Scientist: A binder at this site on YbeY, the rRNA maturation RNase from Candidatus Berkelbacteria, faces hydrophobic and aromatic side chains interspersed with charged ones. How does it cover the greasy parts without stranding polar groups away from water?

The target sequence is: MIYWHNRTKYNLTQETKSKTGQISRALLADSKKHFIIDVSIVSRTEIKKLNQKYRQKDQATDVLSFSVFNNLSEIAKIDAPALLGEIVICADFVKIENDLTRLFEHGLNHLIGKHHQE

The starting nanobody is: QVKLEESGGGLVQAGGSLRLSCAASERIRDLFSMAWFRQAPGAEREFVAVIGWILGNTYYADSVKGRFTISRDNAKVTVYLQMNNLKREDTAVYFCAVSTKPGWRIFPKDYAYWGQGTQVTVSS

In silico complex, binder last:
């Protein structure tokens, strides 16, 4: 389950929500667990504040993720619906719909501890 | 040291409403989220609702979803819980808590600061 929080004027469409849902099901495959992913679309100013406060980097970035668990093995031990964490996407870095889905996938891979080549 | 003070508890008839407040005595460095938990007699402390401090995102336990609303006033370092359509199973001591860990959390062990609690009693 993906909870969307759009704090900007970015037009978040049902098609985008459907595509990110498909990506999440693919990456979390075979699980019947109710995974929860919190996604926020924010301004450059807002993501810079988060990056500075929680990562000690005084700059904007395209995506931040805040994991609850370290990896899928840890997640598999949870009996209740599992919050995987939060993905924060800066609207200024989203020029086309596919930019949003790519940033979402990148953030989700980080939440599940998947080693990445991005 | 940081103190969390809950208020707004009391006795209410089933179907009624209450509004809880929790104020921090001072600003909290590394505040990530504030939450409400509750504990019925003989039960473990259970998650009710949480709000992320910077962005204001919310999450609710299934048992209260649609009936309870968490909100905040960042300037006052205050969190609120509006409780509507109260049921007898909502009877508990309600605790305010602060997490200094990234993300919003649903487990008591992830919370660094706790209030002393406020009693909510729902009569039939």
């Amino acid at each position: 389950m993906i909870y969307w929080h759009n704090r900007t004027k970015y037009n978040l469409t049902q098609e985008t929500k459907s595509k990110t849902g498909q990506i999440s099901r693919a990456l979390l495959a075979d699980s019947k667990k109710h995974f929860i992913i919190d996604v926020s679309i924010v301004s450059r100013t807002e993501i810079k504040k988060l990056n500075q406060k929680y990562r000690q980097k005084d700059q904007a970035t395209d995506v931040l993720s805040f994991s609850v668990f370290n990896n899928l093995s840890e997640i598999a031990k949870i009996d209740a619906p599992a919050l995987l964490g939060e993905i924060v996407i800066c609207a200024d870095f989203v020029k086309i719909e596919n930019d949003l889905t790519r940033l979402f996938e990148h953030g989700l891979n980080h939440l599940i501890g998947k080693h990445h080549q991005e | 040291q940081v103190k969390l003070e809950e208020s707004g508890g009391g006795l209410v008839q089933a179907g009624g409403s209450l509004r809880l407040s929790c104020a921090a005595s001072e600003r909290i460095r590394d505040l990530f989220s504030m939450a409400w938990f509750r504990q019925a007699p003989g039960a473990e402390r259970e998650f009710v609702a949480v709000i992320g401090w910077i962005l204001g995102n919310t999450y609710y336990a299934d048992s209260v979803k649609g009936r309870f609303t968490i909100s905040r006033d960042n300037a006052k370092v205050t969190v609120y819980l509006q409780m509507n359509n109260l049921k007898r199973e909502d009877t508990a001591v309600y605790f305010c808590a602060v997490s200094t860990k990234p993300g919003w959390r649903i487990f008591p062990k992830d919370y660094a600061y706790w209030g002393q609690g406020t009693q909510v009693t729902v009569s039939s």

Colleague: We can judge by comparing each design with its parent, the best design so far. Every statement about binding rests on a predicted interface score, and the structures too are computed rather than measured. Numbering runs sequentially along each chain, without an antibody scheme.

Scientist: What does L55→Q + W104→R do?

Colleague: It is expected to hurt. In the parent, L55 of CDR2 rests against target R7, V42, L50 and V88, while W104 of CDR3 covers target I36, L83 and E86 and hydrogen-bonds to D38. Polar replacements plausibly suit those partly greasy patches poorly, but the design cannot be placed reliably.

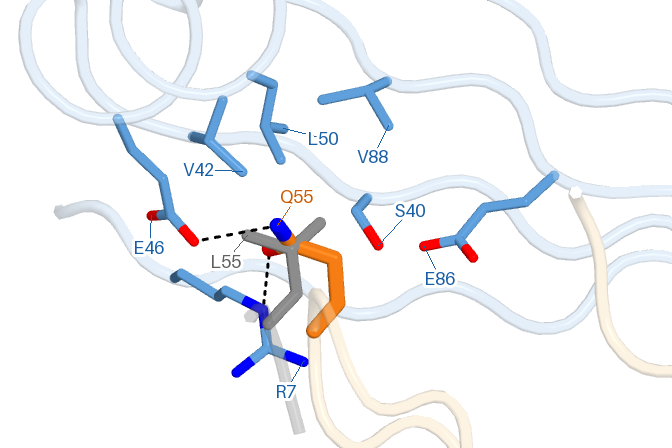
Binder L55→Q, with the old side chain gray, the new one orange, and target residues including R7, V42, L50 and V88 blue. Here and below, any dashes link polar atoms that lie close in one sampled model; a bond that most other predictions lack is treated as absent in the text.

Scientist: And F32→R + L55→P?

Colleague: That ranks lower, with an uncertain pose. Binder F32 in CDR1 lies against target Y54, and arginine trades its ring for a charge. Proline constrains the backbone, which might disturb the hydrogen bond between binder L55's backbone and target R7.

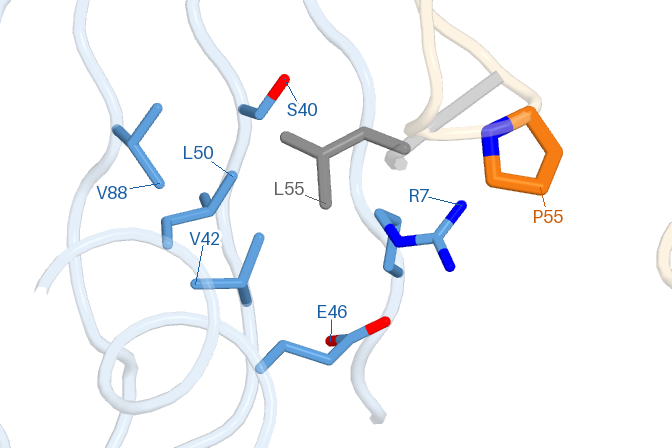
Binder L55→P, overlaid on the parent's pose, near target R7, V42 and L50.

Scientist: How about F32→Y + I54→D?

Colleague: Predicted binding is much stronger, and this becomes the parent. Binder Y32 keeps the contact with target Y54. In CDR2, D54 still touches target L50 and Y54, as isoleucine does, but adds a salt bridge to K53 and a hydrogen bond to Y54 on that helix. Those bonds are the likeliest explanation, though neither substitution is isolated. Binder L31 also switches its backbone hydrogen bond from target Y54 to K53.

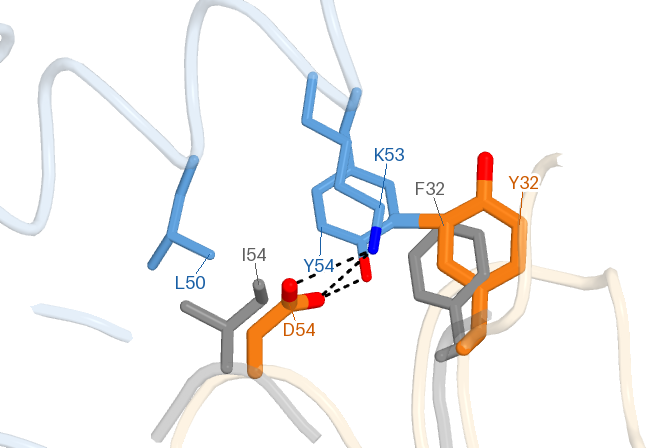
Binder I54→D + F32→Y beside target L50, K53 and Y54.

Scientist: What follows from N57→Y + R105→S?

Colleague: It is far inferior by the score. The parent's N57, in CDR2, hydrogen-bonds to D38 and S40 on a target strand, and its R105, in CDR3, bonds to the backbone of target V68. Tyrosine may be too bulky and serine too short to preserve these links, although no dependable pose shows this.

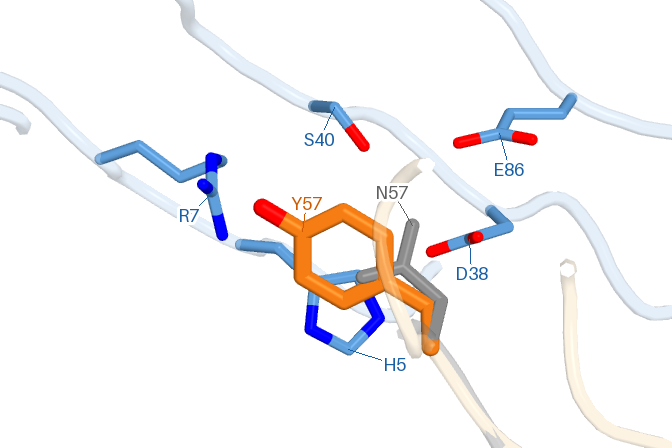
Binder N57→Y near target H5, D38 and S40.

Scientist: Where does Y32→V + L55→N land?

Colleague: It ranks far lower, and its placement is unclear. Valine removes the ring beside target Y54, while asparagine puts an amide where leucine meets target V42 and L50. As with glutamine, I suspect that a polar group serves this hydrophobic surface badly.

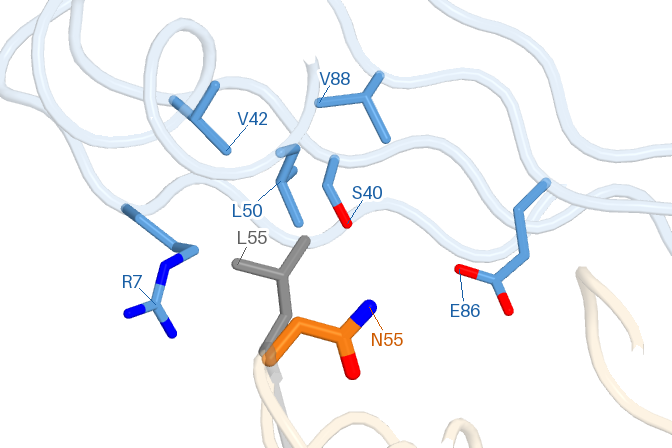
Binder L55→N, superimposed on the parent's pose, with target R7, V42 and L50.

Scientist: Within CDR1, what about L31→Y + Y32→I?

Colleague: The pair is predicted to be harmful. Binder I32 still meets target Y54, but Y31 only grazes target K53, losing leucine's backbone hydrogen bond. Binder R29 gains a backbone bond to the same lysine, so the contacts do not clearly explain the decline.

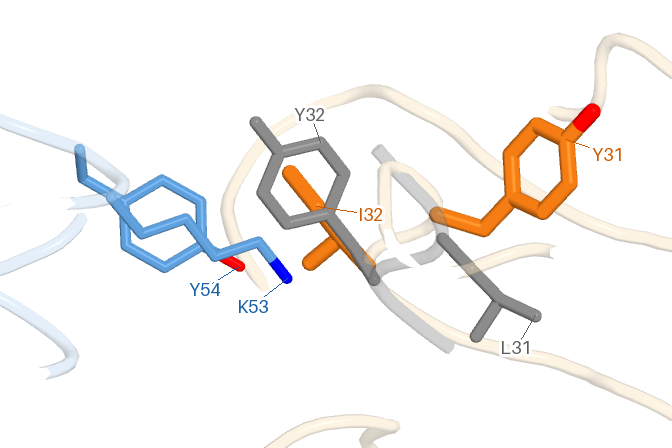
Binder L31→Y + Y32→I alongside target K53 and Y54.

Scientist: And Y32→A + F107→I?

Colleague: This is expected to help, and both substitutions carry forward. Even alanine at binder position 32 reaches target Y54, so that contact needs no ring. In CDR3, I107 lacks phenylalanine's steady contact with target F69 in this model, and R105 loses its bond to target V68. These losses leave the improvement unexplained.

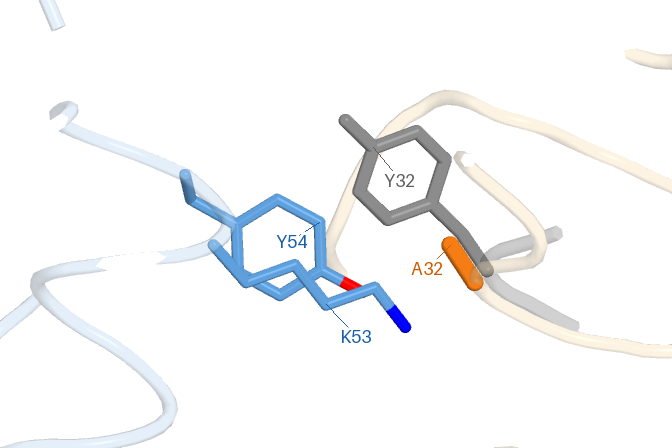
Binder Y32→A next to target K53 and Y54.

Scientist: What happens with R29→Y + A32→F?

Colleague: Predicted binding is weaker. Either residue at CDR1 position 29 merely brushes target K53, and F32 meets target Y54 just as alanine does. Binder P102, however, loses contact with that tyrosine, while binder W104 gains a backbone bond to target E86. The larger residue at 32 may disturb packing around the tyrosine.

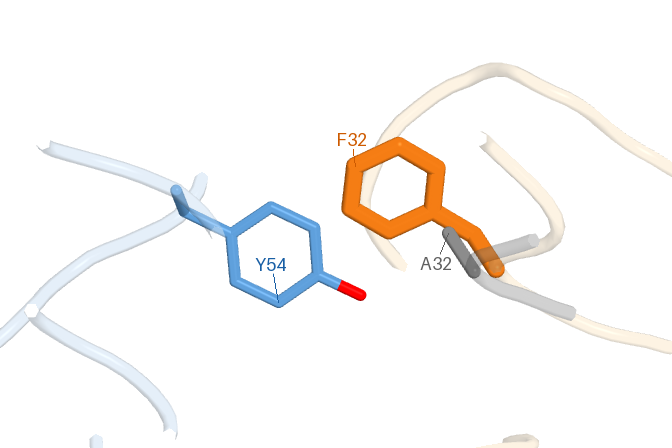
Binder A32→F beside target Y54.

Scientist: How does L31→V + D54→R compare?

Colleague: It is inferior by the score. Binder V31 loses the backbone bond to target K53. Binder R54 gives up aspartate's bonds to target K53 and Y54, instead pairing with E86 and lying against Y54 and F66. The pose shifts, and binder L55 loses packing against target R7 and V42. The new salt bridge apparently does not make up for all this.

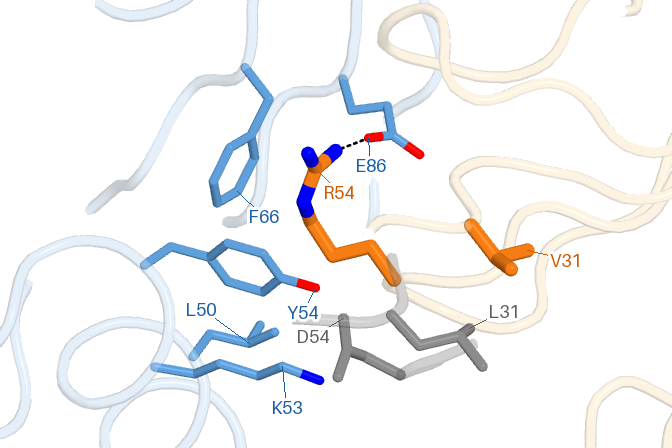
Binder D54→R + L31→V with target K53, Y54, F66 and E86.

Scientist: What about R29→S + D54→I?

Colleague: It is expected to hurt badly. Serine drops only a marginal contact with target K53. Isoleucine meets target L50, Y54 and F66 but cannot make aspartate's polar bonds. The pose moves and binder L31 loses its bond to target K53, although binder D30 now pairs with that lysine. This strengthens the inference that aspartate matters specifically at position 54.

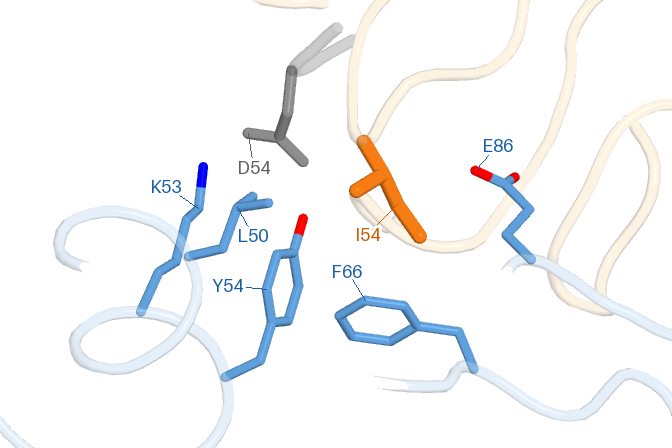
Binder D54→I among target L50, K53, Y54 and F66.

Scientist: Suppose the binder has D54→Y + W104→F.

Colleague: Then it ranks far lower, with no trustworthy pose. Tyrosine removes the charge that pairs with target K53, and phenylalanine shrinks the ring lying against target D38 and L83. The missing charge fits the earlier pattern, but either substitution could contribute.

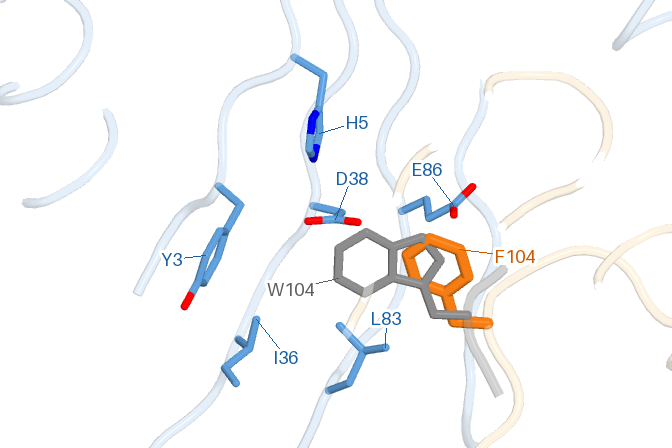
Binder W104→F near target I36, D38, L83 and E86.

Scientist: Within CDR2, what does L55→Y + N57→Y give?

Colleague: Much weaker predicted binding. In this parent, L55 fits against target R7, V42 and L50, and N57 hydrogen-bonds to target D38, S40 and E86. Two large rings may not fit where the loop approaches so closely, though the new geometry is unresolved.

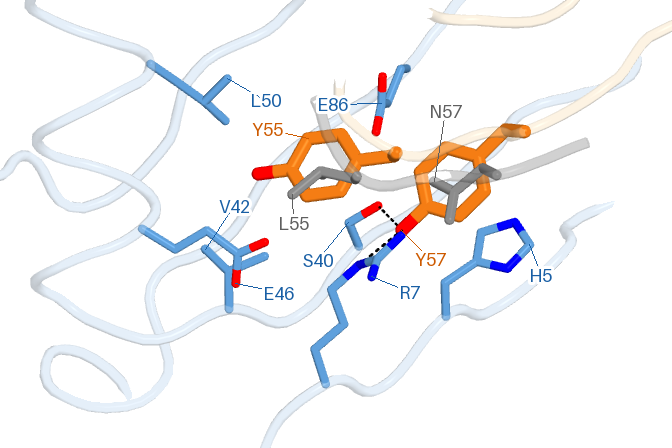
Binder L55→Y + N57→Y with target H5, R7, S40, V42 and L50.

Scientist: And D30→E + N57→E?

Colleague: That is predicted to be very harmful, and the binding mode is uncertain. Binder D30 in CDR1 hardly reaches target K53, so suspicion falls on position 57. Glutamate there is longer than asparagine, lacks its side-chain hydrogen-bond donor, and would bring negative charge toward target D38 and E86.

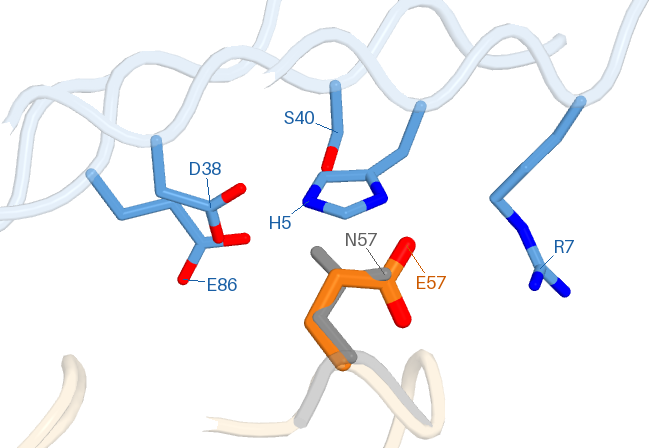
Binder N57→E beside target D38, S40 and E86.

Scientist: How does D54→I + W104→H fare?

Colleague: By the score it is far inferior. Isoleucine again cannot form the salt bridge to target K53, and histidine offers target L83 less hydrophobic surface than tryptophan. Both are plausible costs, but the model settles on no reliable arrangement.

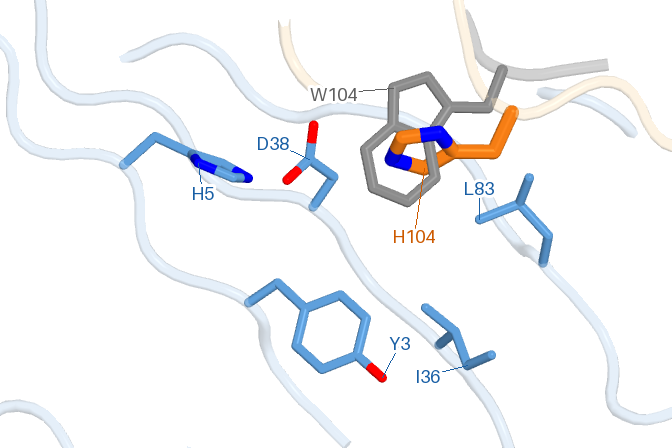
Binder W104→H, laid onto the parent's pose, near target I36, D38 and L83.

Scientist: What is the effect of L55→N + P102→W?

Colleague: Predicted binding is far weaker, with the placement in doubt. Asparagine again removes leucine's hydrophobic surface beside target V42 and L50. In CDR3, the compact P102 sits against target Y54 and F66, and tryptophan could crowd that spot or change the loop's shape.

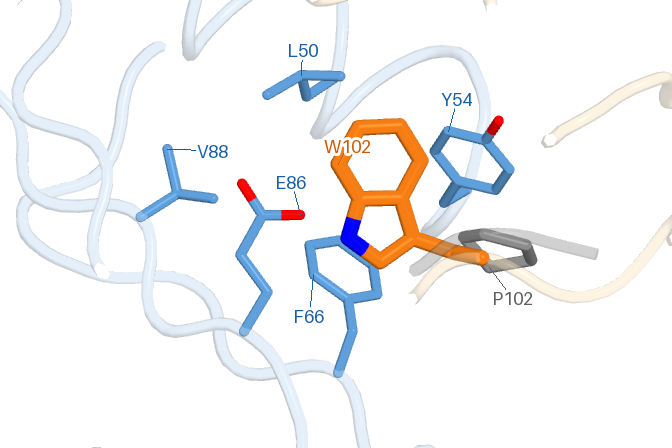
Binder P102→W among target L50, Y54, F66 and V88.

Scientist: Within CDR3, what about W104→L + I106→A?

Colleague: It is predicted to be helpful and becomes the parent. Tryptophan rests against target D38 and L83, whereas leucine only skims D38, V68, L83 and E86. Alanine gives up isoleucine's contact with target L83. Less bulk might let the loop settle more comfortably, but the contacts do not explain the gain, and neither substitution can take sole credit.

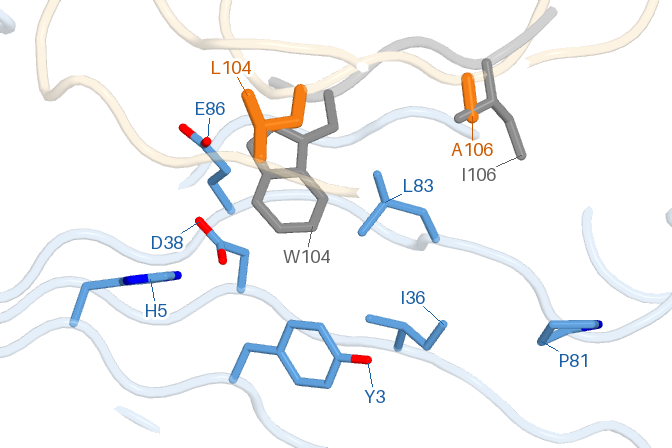
Binder W104→L + I106→A near target D38, P81, L83 and E86.

Scientist: And P102→F + L104→F?

Colleague: This ranks lower. Binder F102 extends proline's contacts to target L50, E86 and V88, while F104 presses against target D38, L83 and E86 and makes a backbone bond to E86. Yet binder N57 loses its bond to target D38, and I107 loses the contact with target F69 that it has in this parent. The added bulk may come at the expense of those interactions.

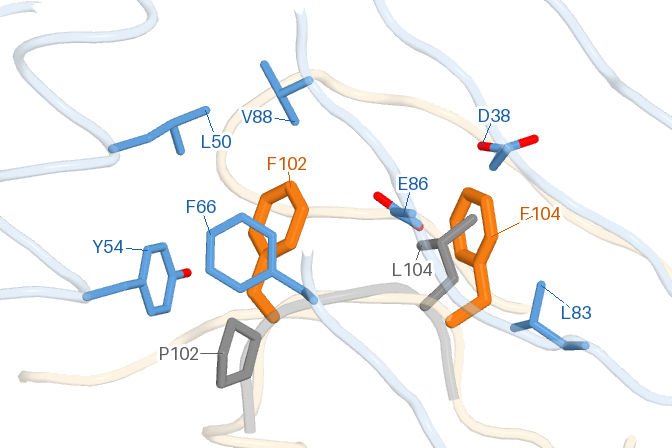
Binder P102→F + L104→F with target D38, Y54, F66, L83 and E86.

Scientist: What does P102→A + G103→W do?

Colleague: It is expected to hurt greatly. Alanine loses proline's contacts with target Y54 and F66. Tryptophan, replacing a glycine that scarcely meets the target, takes over that surface along with target L50 and E86, and binder K109 gains a salt bridge to target E74. Since the patch stays covered, proline and glycine may matter for the backbone shape they allow.

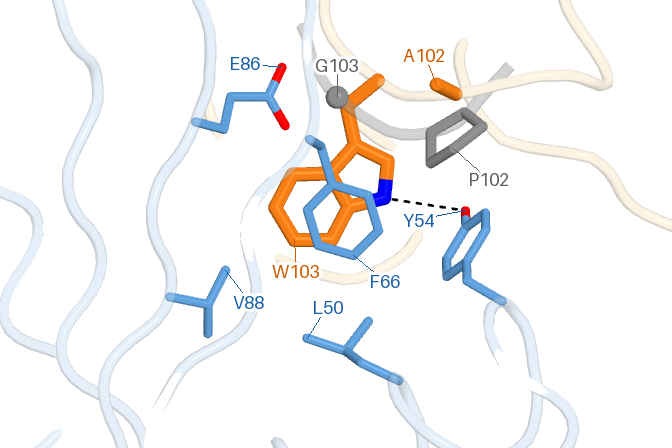
Binder P102→A + G103→W beside target L50, Y54, F66 and E86.

Scientist: Which design is best overall?

Colleague: The one carrying F32→A + I54→D + W104→L + I106→A + F107→I, whose predicted binding is much stronger than the starting nanobody's. Its interface is modelled with confidence.

Its sequence is: QVKLEESGGGLVQAGGSLRLSCAASERIRDLASMAWFRQAPGAEREFVAVIGWDLGNTYYADSVKGRFTISRDNAKVTVYLQMNNLKREDTAVYFCAVSTKPGLRAIPKDYAYWGQGTQVTVSS

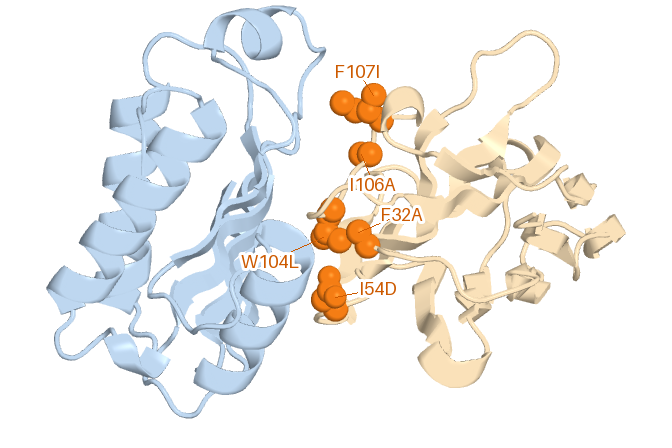
The whole final complex, with the target pale blue, the binder pale orange, and side chains that differ from the start as orange spheres.

Scientist: So what does this target want from a binder?

Colleague: The substitutions come in pairs, so preferences at single positions are inferences, but the predictions favor an interface centered on CDR2. Binder position 54 suits aspartate, pairing with target K53 and hydrogen-bonding to target Y54. Position 55 suits leucine, against target V42 and L50, with its backbone bonded to R7. Position 57 suits a short, neutral amide that bonds to target D38 and S40.

Around that core, they favor keeping binder L31, whose backbone bonds to target K53, a small residue at 32, and the P102 and G103 pair, with proline against target Y54 and F66. Modest aliphatic side chains do well together at binder 104, 106 and 107. Further support comes from binder Y59 against target Y3, I36 and L83, framework K65 bonded to target Y3, and R105 bonded to the backbone of target S67.

The predictions argue against losing the binder's negative charge at 54, putting polar residues or proline at 55, placing glutamate or tyrosine at 57, and adding large rings at 102 or 103. They favor matched polar groups and compact packing over simply touching more of the target.